Mutating a minibinder against thioredoxin

The target is thioredoxin from Campylobacterota: MSDIVIACPHCKSLNKLPKKDEYKKAVCGVCKGNLLENKAISVDSYDEFQKIVNSVTVPVIIDFWAEWCGPCQMFAPIFNKVAGSFPLQAQFIKVNTDKNQQAAMQFGIRSIPTIVALKDGVEIDRAMGALDEFSFSMWVDKIVES

The starting binder is: GNVEKFRILANSVKSKKQMARQKHVFERFIEETKDPKDREKMKEILKELRKKLGEDKDIDELLKLLN

Here is the predicted structure of the unmutated complex.
Amino acid sequence: MSDIVIACPHCKSLNKLPKKDEYKKAVCGVCKGNLLENKAISVDSYDEFQKIVNSVTVPVIIDFWAEWCGPCQMFAPIFNKVAGSFPLQAQFIKVNTDKNQQAAMQFGIRSIPTIVALKDGVEIDRAMGALDEFSFSMWVDKIVES
Amino acid sequence: GNVEKFRILANSVKSKKQMARQKHVFERFIEETKDPKDREKMKEILKELRKKLGEDKDIDELLKLLN
């Protein structure tokens, strides 16, 4: 049985857990927050981005956005809500392209919002434009099951 | 329409784990749908899904919302 590594949705500290089909309890070793209460985390620096992307072992779902982007603002609550349905199954991060230009450049982000899915640090899919909850939830589920 | 999307969602669910992930989306479609004929179609879709997955608490809860 392998372990999984995820960043805590509350404090962003990395946590290593035994891989299981179902988790009834999981708490962060640093902040003691409930790891099953999943939500998006903001990653504002390239160093932080690299640390999380290179350390986590579950799929990473990245929302590239900016404050001036109206469709990005409408998508943000959907992104966070869907994150809540994938505790310990996918890592949801938000990358503000104005604050973290290097991460956006690394992935060739030319329009926003753009959502990128990574597995083992490698991009496996992307979706451009704001998705509704139905479409986004199905897209993430497909990534996790792939 | 909402019934069509509900059916697409149901067809995508192949396991009880996926059912749990998507429960909130099913709930939203049910809450947004007032037409009794559409709600009856949604009930039939969930019964078909239950045949595929077997007994499932999340499906049973969704069926109660449609009553």

Nothing here is measured: every structure and every effect on binding is a model's prediction.

1. Problem: Is a binder with tyrosine in place of Ile8 and asparagine in place of Arg21 a downgrade from the start? Solution: Yes, a large predicted downgrade, with no reliable placement on the target. Originally, Ile8 rests against target Phe134 and Met138, while Arg21 forms salt bridges with target Asp141 and Glu145. Short, neutral asparagine cannot replace those bridges, though either mutation may be responsible.

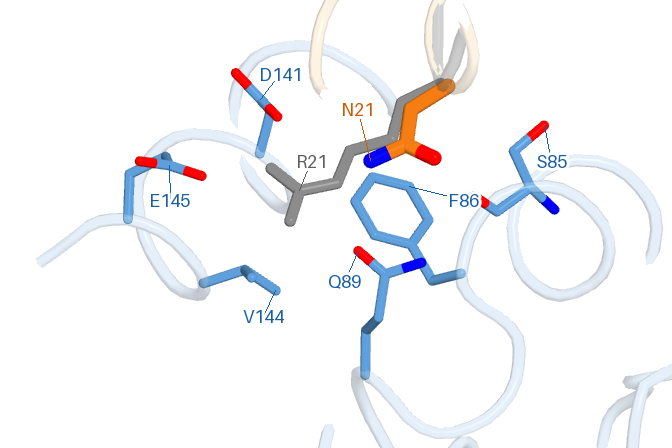
Asparagine in place of Arg21, overlaid on the earlier pose near target Asp141 and Glu145, with the old side chain gray, the new orange and target residues blue. Dashes in these pictures mark polar contacts in a single prediction; the description keeps to bonds found in a majority of the models.

2. Problem: What is the effect of asparagine in place of Gly1 and serine in place of Gln18? Solution: Strongly positive, by prediction, making this the current lead. Position 1 makes no lasting contact, and the smaller serine keeps glutamine's hydrogen bond to target Asp141. Binder Ser15 gains a hydrogen bond to target Glu145, and Lys17 a salt bridge to target Asp21, although two backbone hydrogen bonds disappear. Perhaps serine lets its neighbours settle better.

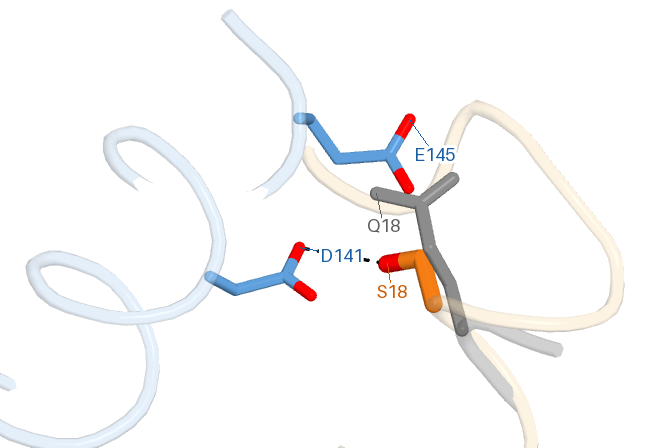
Serine in place of Gln18, beside target Asp141 and Glu145.

3. Problem: Would you keep arginine in place of His24, isoleucine in place of Phe29 and histidine in place of Asp58? Solution: Keep them; predicted binding improves, and they join the current lead. The contacts do not explain why. Arg24 gives up histidine's hydrogen bonds to target Ser85 and Glu133, position 29 retains contact with target Phe134 while binder Leu9 loses it, and position 58 stays unengaged.

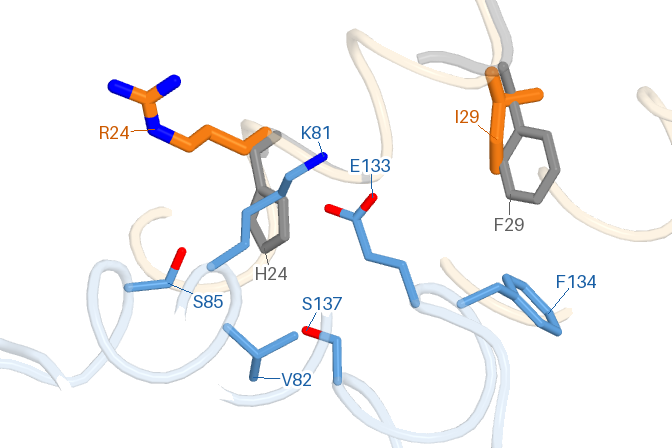
Arginine in place of His24 and isoleucine in place of Phe29, near target Ser85, Glu133 and Phe134.

4. Problem: Do glycine in place of Lys5 and glutamate in place of Arg24 damage the interface? Solution: Yes, predicted binding suffers badly, and no dependable pose emerges. Glycine removes the side chain lying against target Phe134 and may loosen the first helix, while glutamate may repel target Glu133.

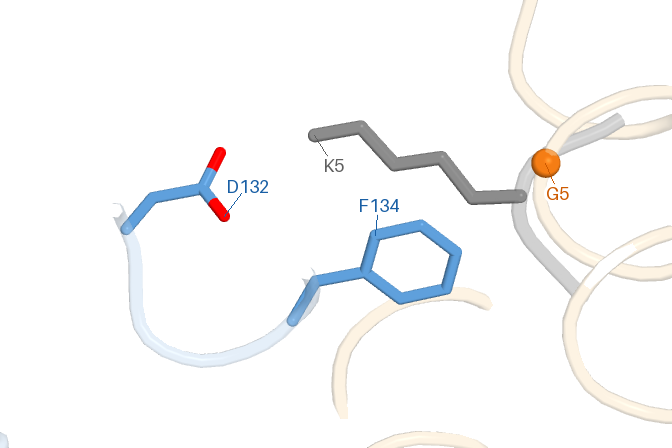
Glycine in place of Lys5, near target Asp132 and Phe134.

5. Problem: Do threonine in place of Arg21, asparagine in place of Arg24 and phenylalanine in place of Arg28 amount to a downgrade? Solution: Yes, a steep computed one, leaving the pose uncertain. Three positive charges vanish, including the partners of target Glu133, Asp141 and Glu145, which probably suits this acidic surface poorly.

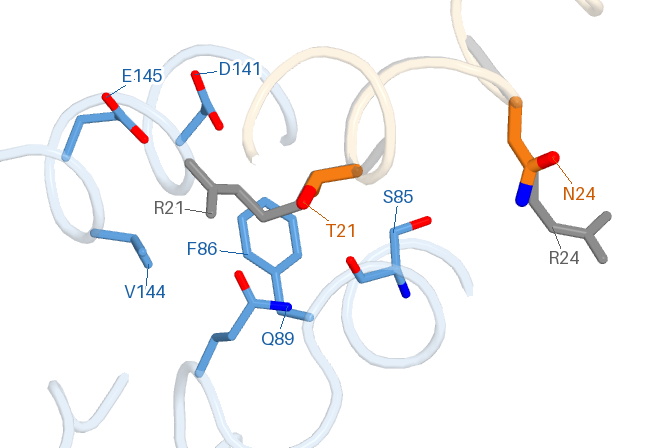
Threonine in place of Arg21 and asparagine in place of Arg24, overlaid on the earlier pose near target Ser85 and Asp141.

6. Problem: How do isoleucine in place of Lys5, threonine in place of Lys17 and tyrosine in place of Ser18 affect binding? Solution: Very negatively, says the model, which cannot place the binder reliably. Threonine cannot keep the salt bridge to target Asp21, tyrosine may crowd target Asp141, and branched isoleucine may fit target Phe134 differently.

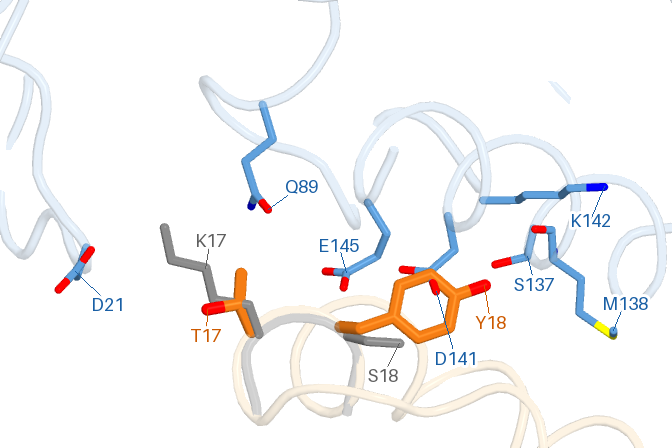
Tyrosine in place of Ser18 and threonine in place of Lys17, overlaid on the earlier pose near target Asp21 and Asp141.

7. Problem: Would you keep or drop lysine in place of Glu27 and methionine in place of Arg28? Solution: Keep them; modelled binding improves, and the current lead takes both. Arg28 pairs with target Glu133 but sits near the positive target Lys81. Neutral methionine lies against Glu133, plausibly easing that repulsion, and binder Arg24 now meets Lys81 and hydrogen-bonds to target Ser85. Position 27 has no stable contact, though its charge reversal could contribute.

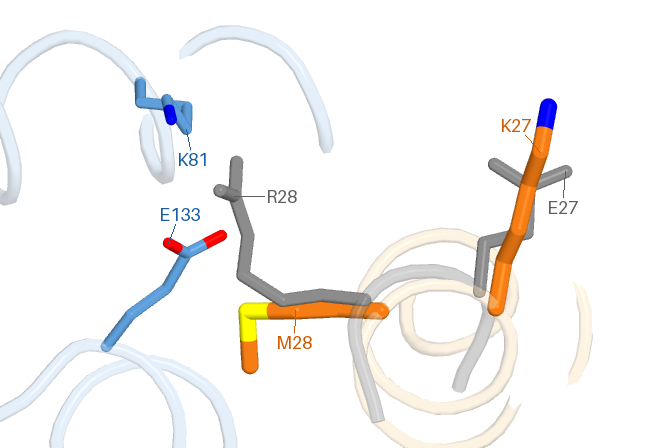
Methionine in place of Arg28 and lysine in place of Glu27, with target Lys81 and Glu133.

8. Problem: Is the interface harmed by glutamate in place of Leu9 and threonine in place of Ser12? Solution: Yes, binding is expected to suffer greatly, with no trustworthy pose. Leu9 sits against target Met138, where burying a charge is probably costly. Ser12 only grazes target Met138 and Asp141, leaving threonine's role unclear.

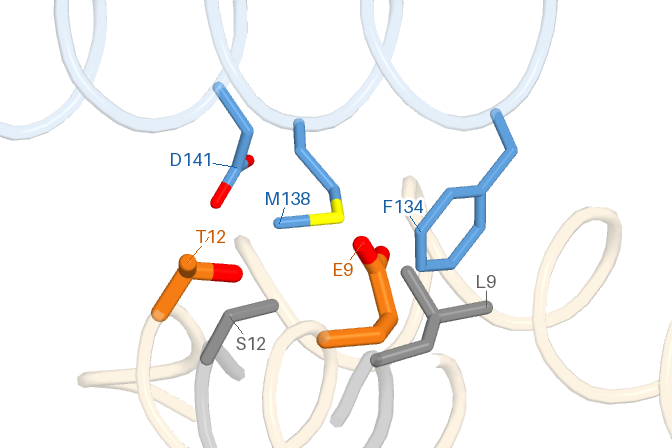
Glutamate in place of Leu9 and threonine in place of Ser12, near target Met138 and Asp141.

9. Problem: Are lysine in place of Arg21 and glycine in place of Arg24 a step down from the current lead? Solution: Yes, a long predicted step down, with the pose unresolved. Lysine keeps the charge but lacks arginine's broad, forked tip, which engages target Gln89, Asp141 and Glu145 together. Glycine also forfeits Arg24's contacts, now including a salt bridge to target Glu133. Either loss could matter.

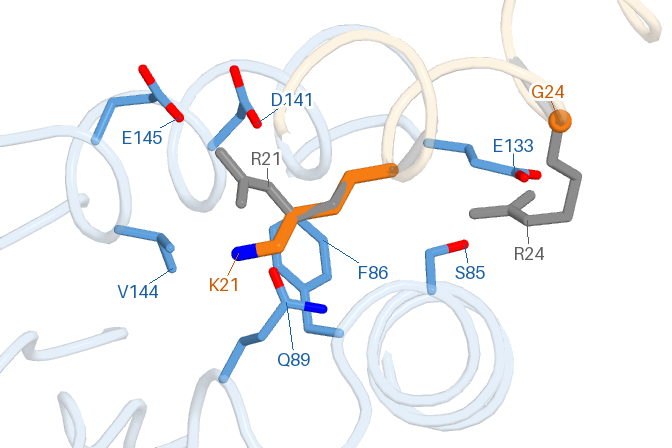
Lysine in place of Arg21 and glycine in place of Arg24, overlaid on the earlier pose near target Glu133 and Asp141.

10. Problem: What is the effect of glutamine in place of Ile8 and isoleucine in place of Val13? Solution: Neutral, as computed, so the current lead stays. Glutamine still lies against target Phe134 and Met138, presumably through its methylene groups, and loop position 13 has no lasting contact either way.

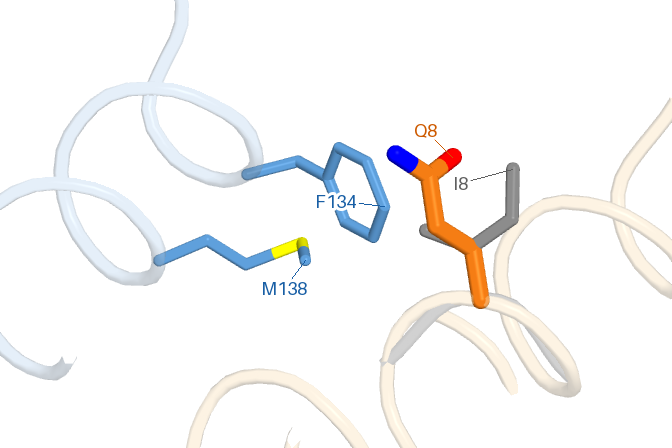
Glutamine in place of Ile8, beside target Phe134 and Met138.

11. Problem: Would you keep phenylalanine in place of Leu9 and isoleucine in place of Met28? Solution: Drop them; predicted binding falls sharply. Phenylalanine reaches target Ser137 as well as Met138, but isoleucine only brushes target Glu133. Binder Ile8 loses target Phe134, and Arg24 its hydrogen bond to target Ser85, suggesting that the new shapes displace their neighbours.

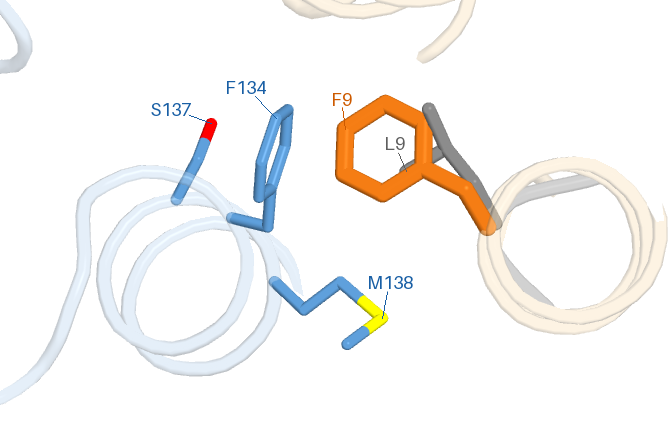
Phenylalanine in place of Leu9, near target Phe134, Ser137 and Met138.

12. Problem: Do tyrosine in place of Ser18 and asparagine in place of Arg21 damage the interface? Solution: Yes, modelled binding suffers severely, and no convincing complex appears. Both original residues engage target Asp141 and Glu145, so the pair probably adds crowding where it removes salt bridges.

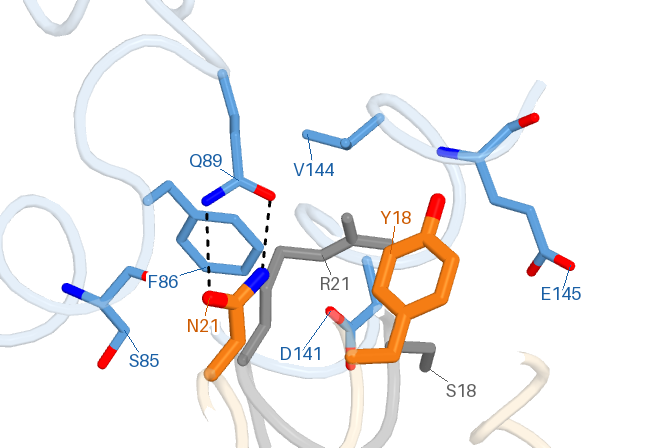
Asparagine in place of Arg21 and tyrosine in place of Ser18, near target Asp141 and Glu145.

13. Problem: Should histidine in place of Arg24, arginine in place of Met28 and leucine in place of Ile29 count as a downgrade? Solution: Yes, a large predicted one. His24 hydrogen-bonds to target Ser85 and Glu133, and Arg28 takes over the salt bridge to the latter. However, Arg28 again approaches target Lys81, and leucine scarcely reaches target Phe134, so repulsion and looser packing may be the cost.

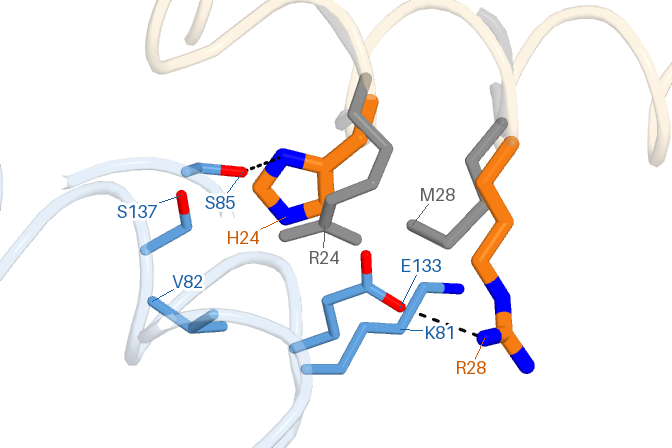
Histidine in place of Arg24 and arginine in place of Met28, near target Lys81, Ser85 and Glu133.

14. Problem: What is the effect of arginine in place of Lys5 and lysine in place of Arg21? Solution: Strongly negative in the model, with no settled pose. Both charges survive, so shape or hydrogen bonding probably matters, whether against target Phe134 at position 5 or around target Asp141 at position 21.

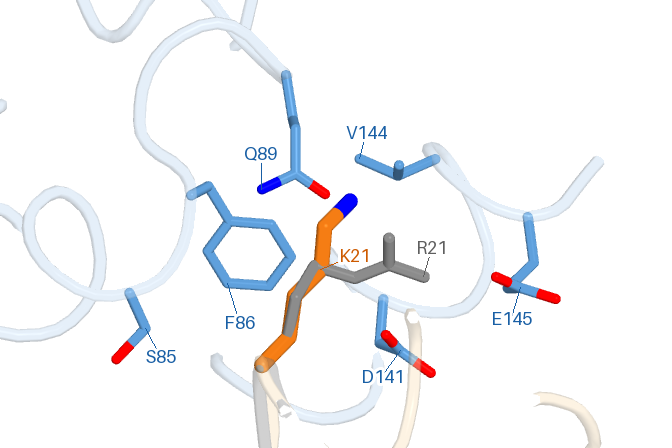
Lysine in place of Arg21, overlaid on the earlier pose near target Gln89, Asp141 and Glu145.

15. Problem: Would you keep arginine in place of Ile8, glutamate in place of Ser18 and serine in place of Arg21? Solution: Drop them; computed binding is far worse and the placement unreliable. Arginine brings charge to the hydrophobic target Phe134 and Met138, while target Asp141 and Glu145 would lose a positive partner and face a negative one.

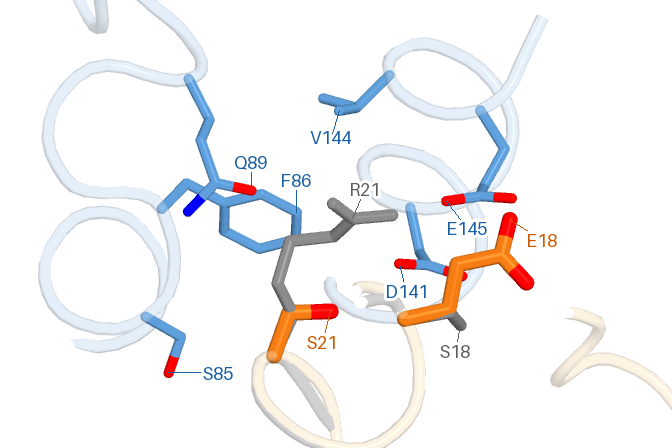
Serine in place of Arg21 and glutamate in place of Ser18, overlaid on the earlier pose near target Asp141 and Glu145.

16. Problem: Do valine in place of Arg21 and alanine in place of Arg24 hurt the interface? Solution: Yes, predicted binding suffers heavily, and the pose is in doubt. These short, nonpolar side chains cannot reproduce the salt bridges to target Glu133, Asp141 and Glu145, a likely reason for the loss.

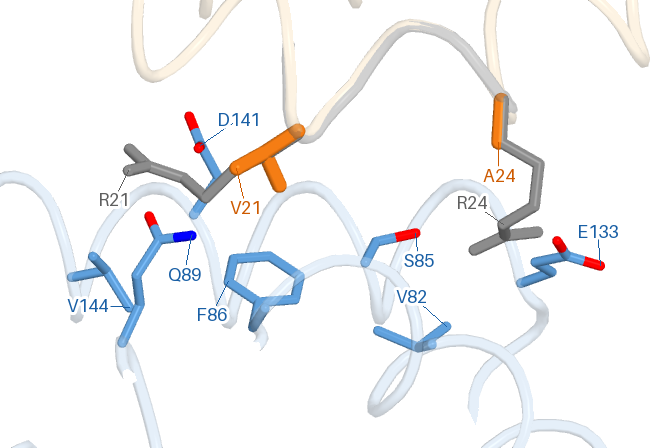
Valine in place of Arg21 and alanine in place of Arg24, overlaid on the earlier pose near target Glu133 and Asp141.

The best design, predicted to be far better than the start, carries the mutations of trials 2, 3 and 7: NNVEKFRILANSVKSKKSMARQKRVFKMIIEETKDPKDREKMKEILKELRKKLGEDKHIDELLKLLN

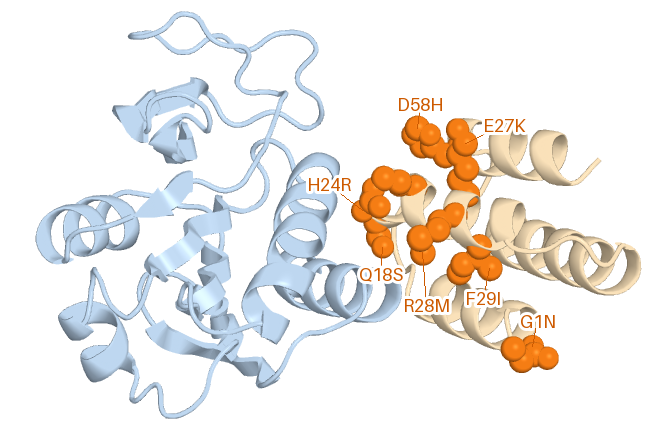
The final complex, with the target pale blue, the binder pale orange and side chains that differ from the start as orange spheres.

What does this target want from a binder? The predictions favor arginine at binder position 21, lying against target Phe86 and Val144 and bonding to Gln89, Asp141 and Glu145. Every variant lacking it fares far worse, though none changes it alone. They also favor small, polar Ser15 and Ser18 nearby, positive Lys17 and Arg24 opposite target Asp21 and Glu133, and neutral, flexible Met28 where arginine would approach target Lys81. Binder Gln22 hydrogen-bonds to target Ser137, while Ile8, Leu9, Val25, Ile29 and the chain of Lys5 cover the patch formed by target Phe134 and Met138, with glutamine tolerated at position 8. Because mutations always come in groups here, the cautions are inferences: avoid charge at binder positions 8 and 9, aromatic bulk at 9 and 18, and tiny or acidic side chains at 24.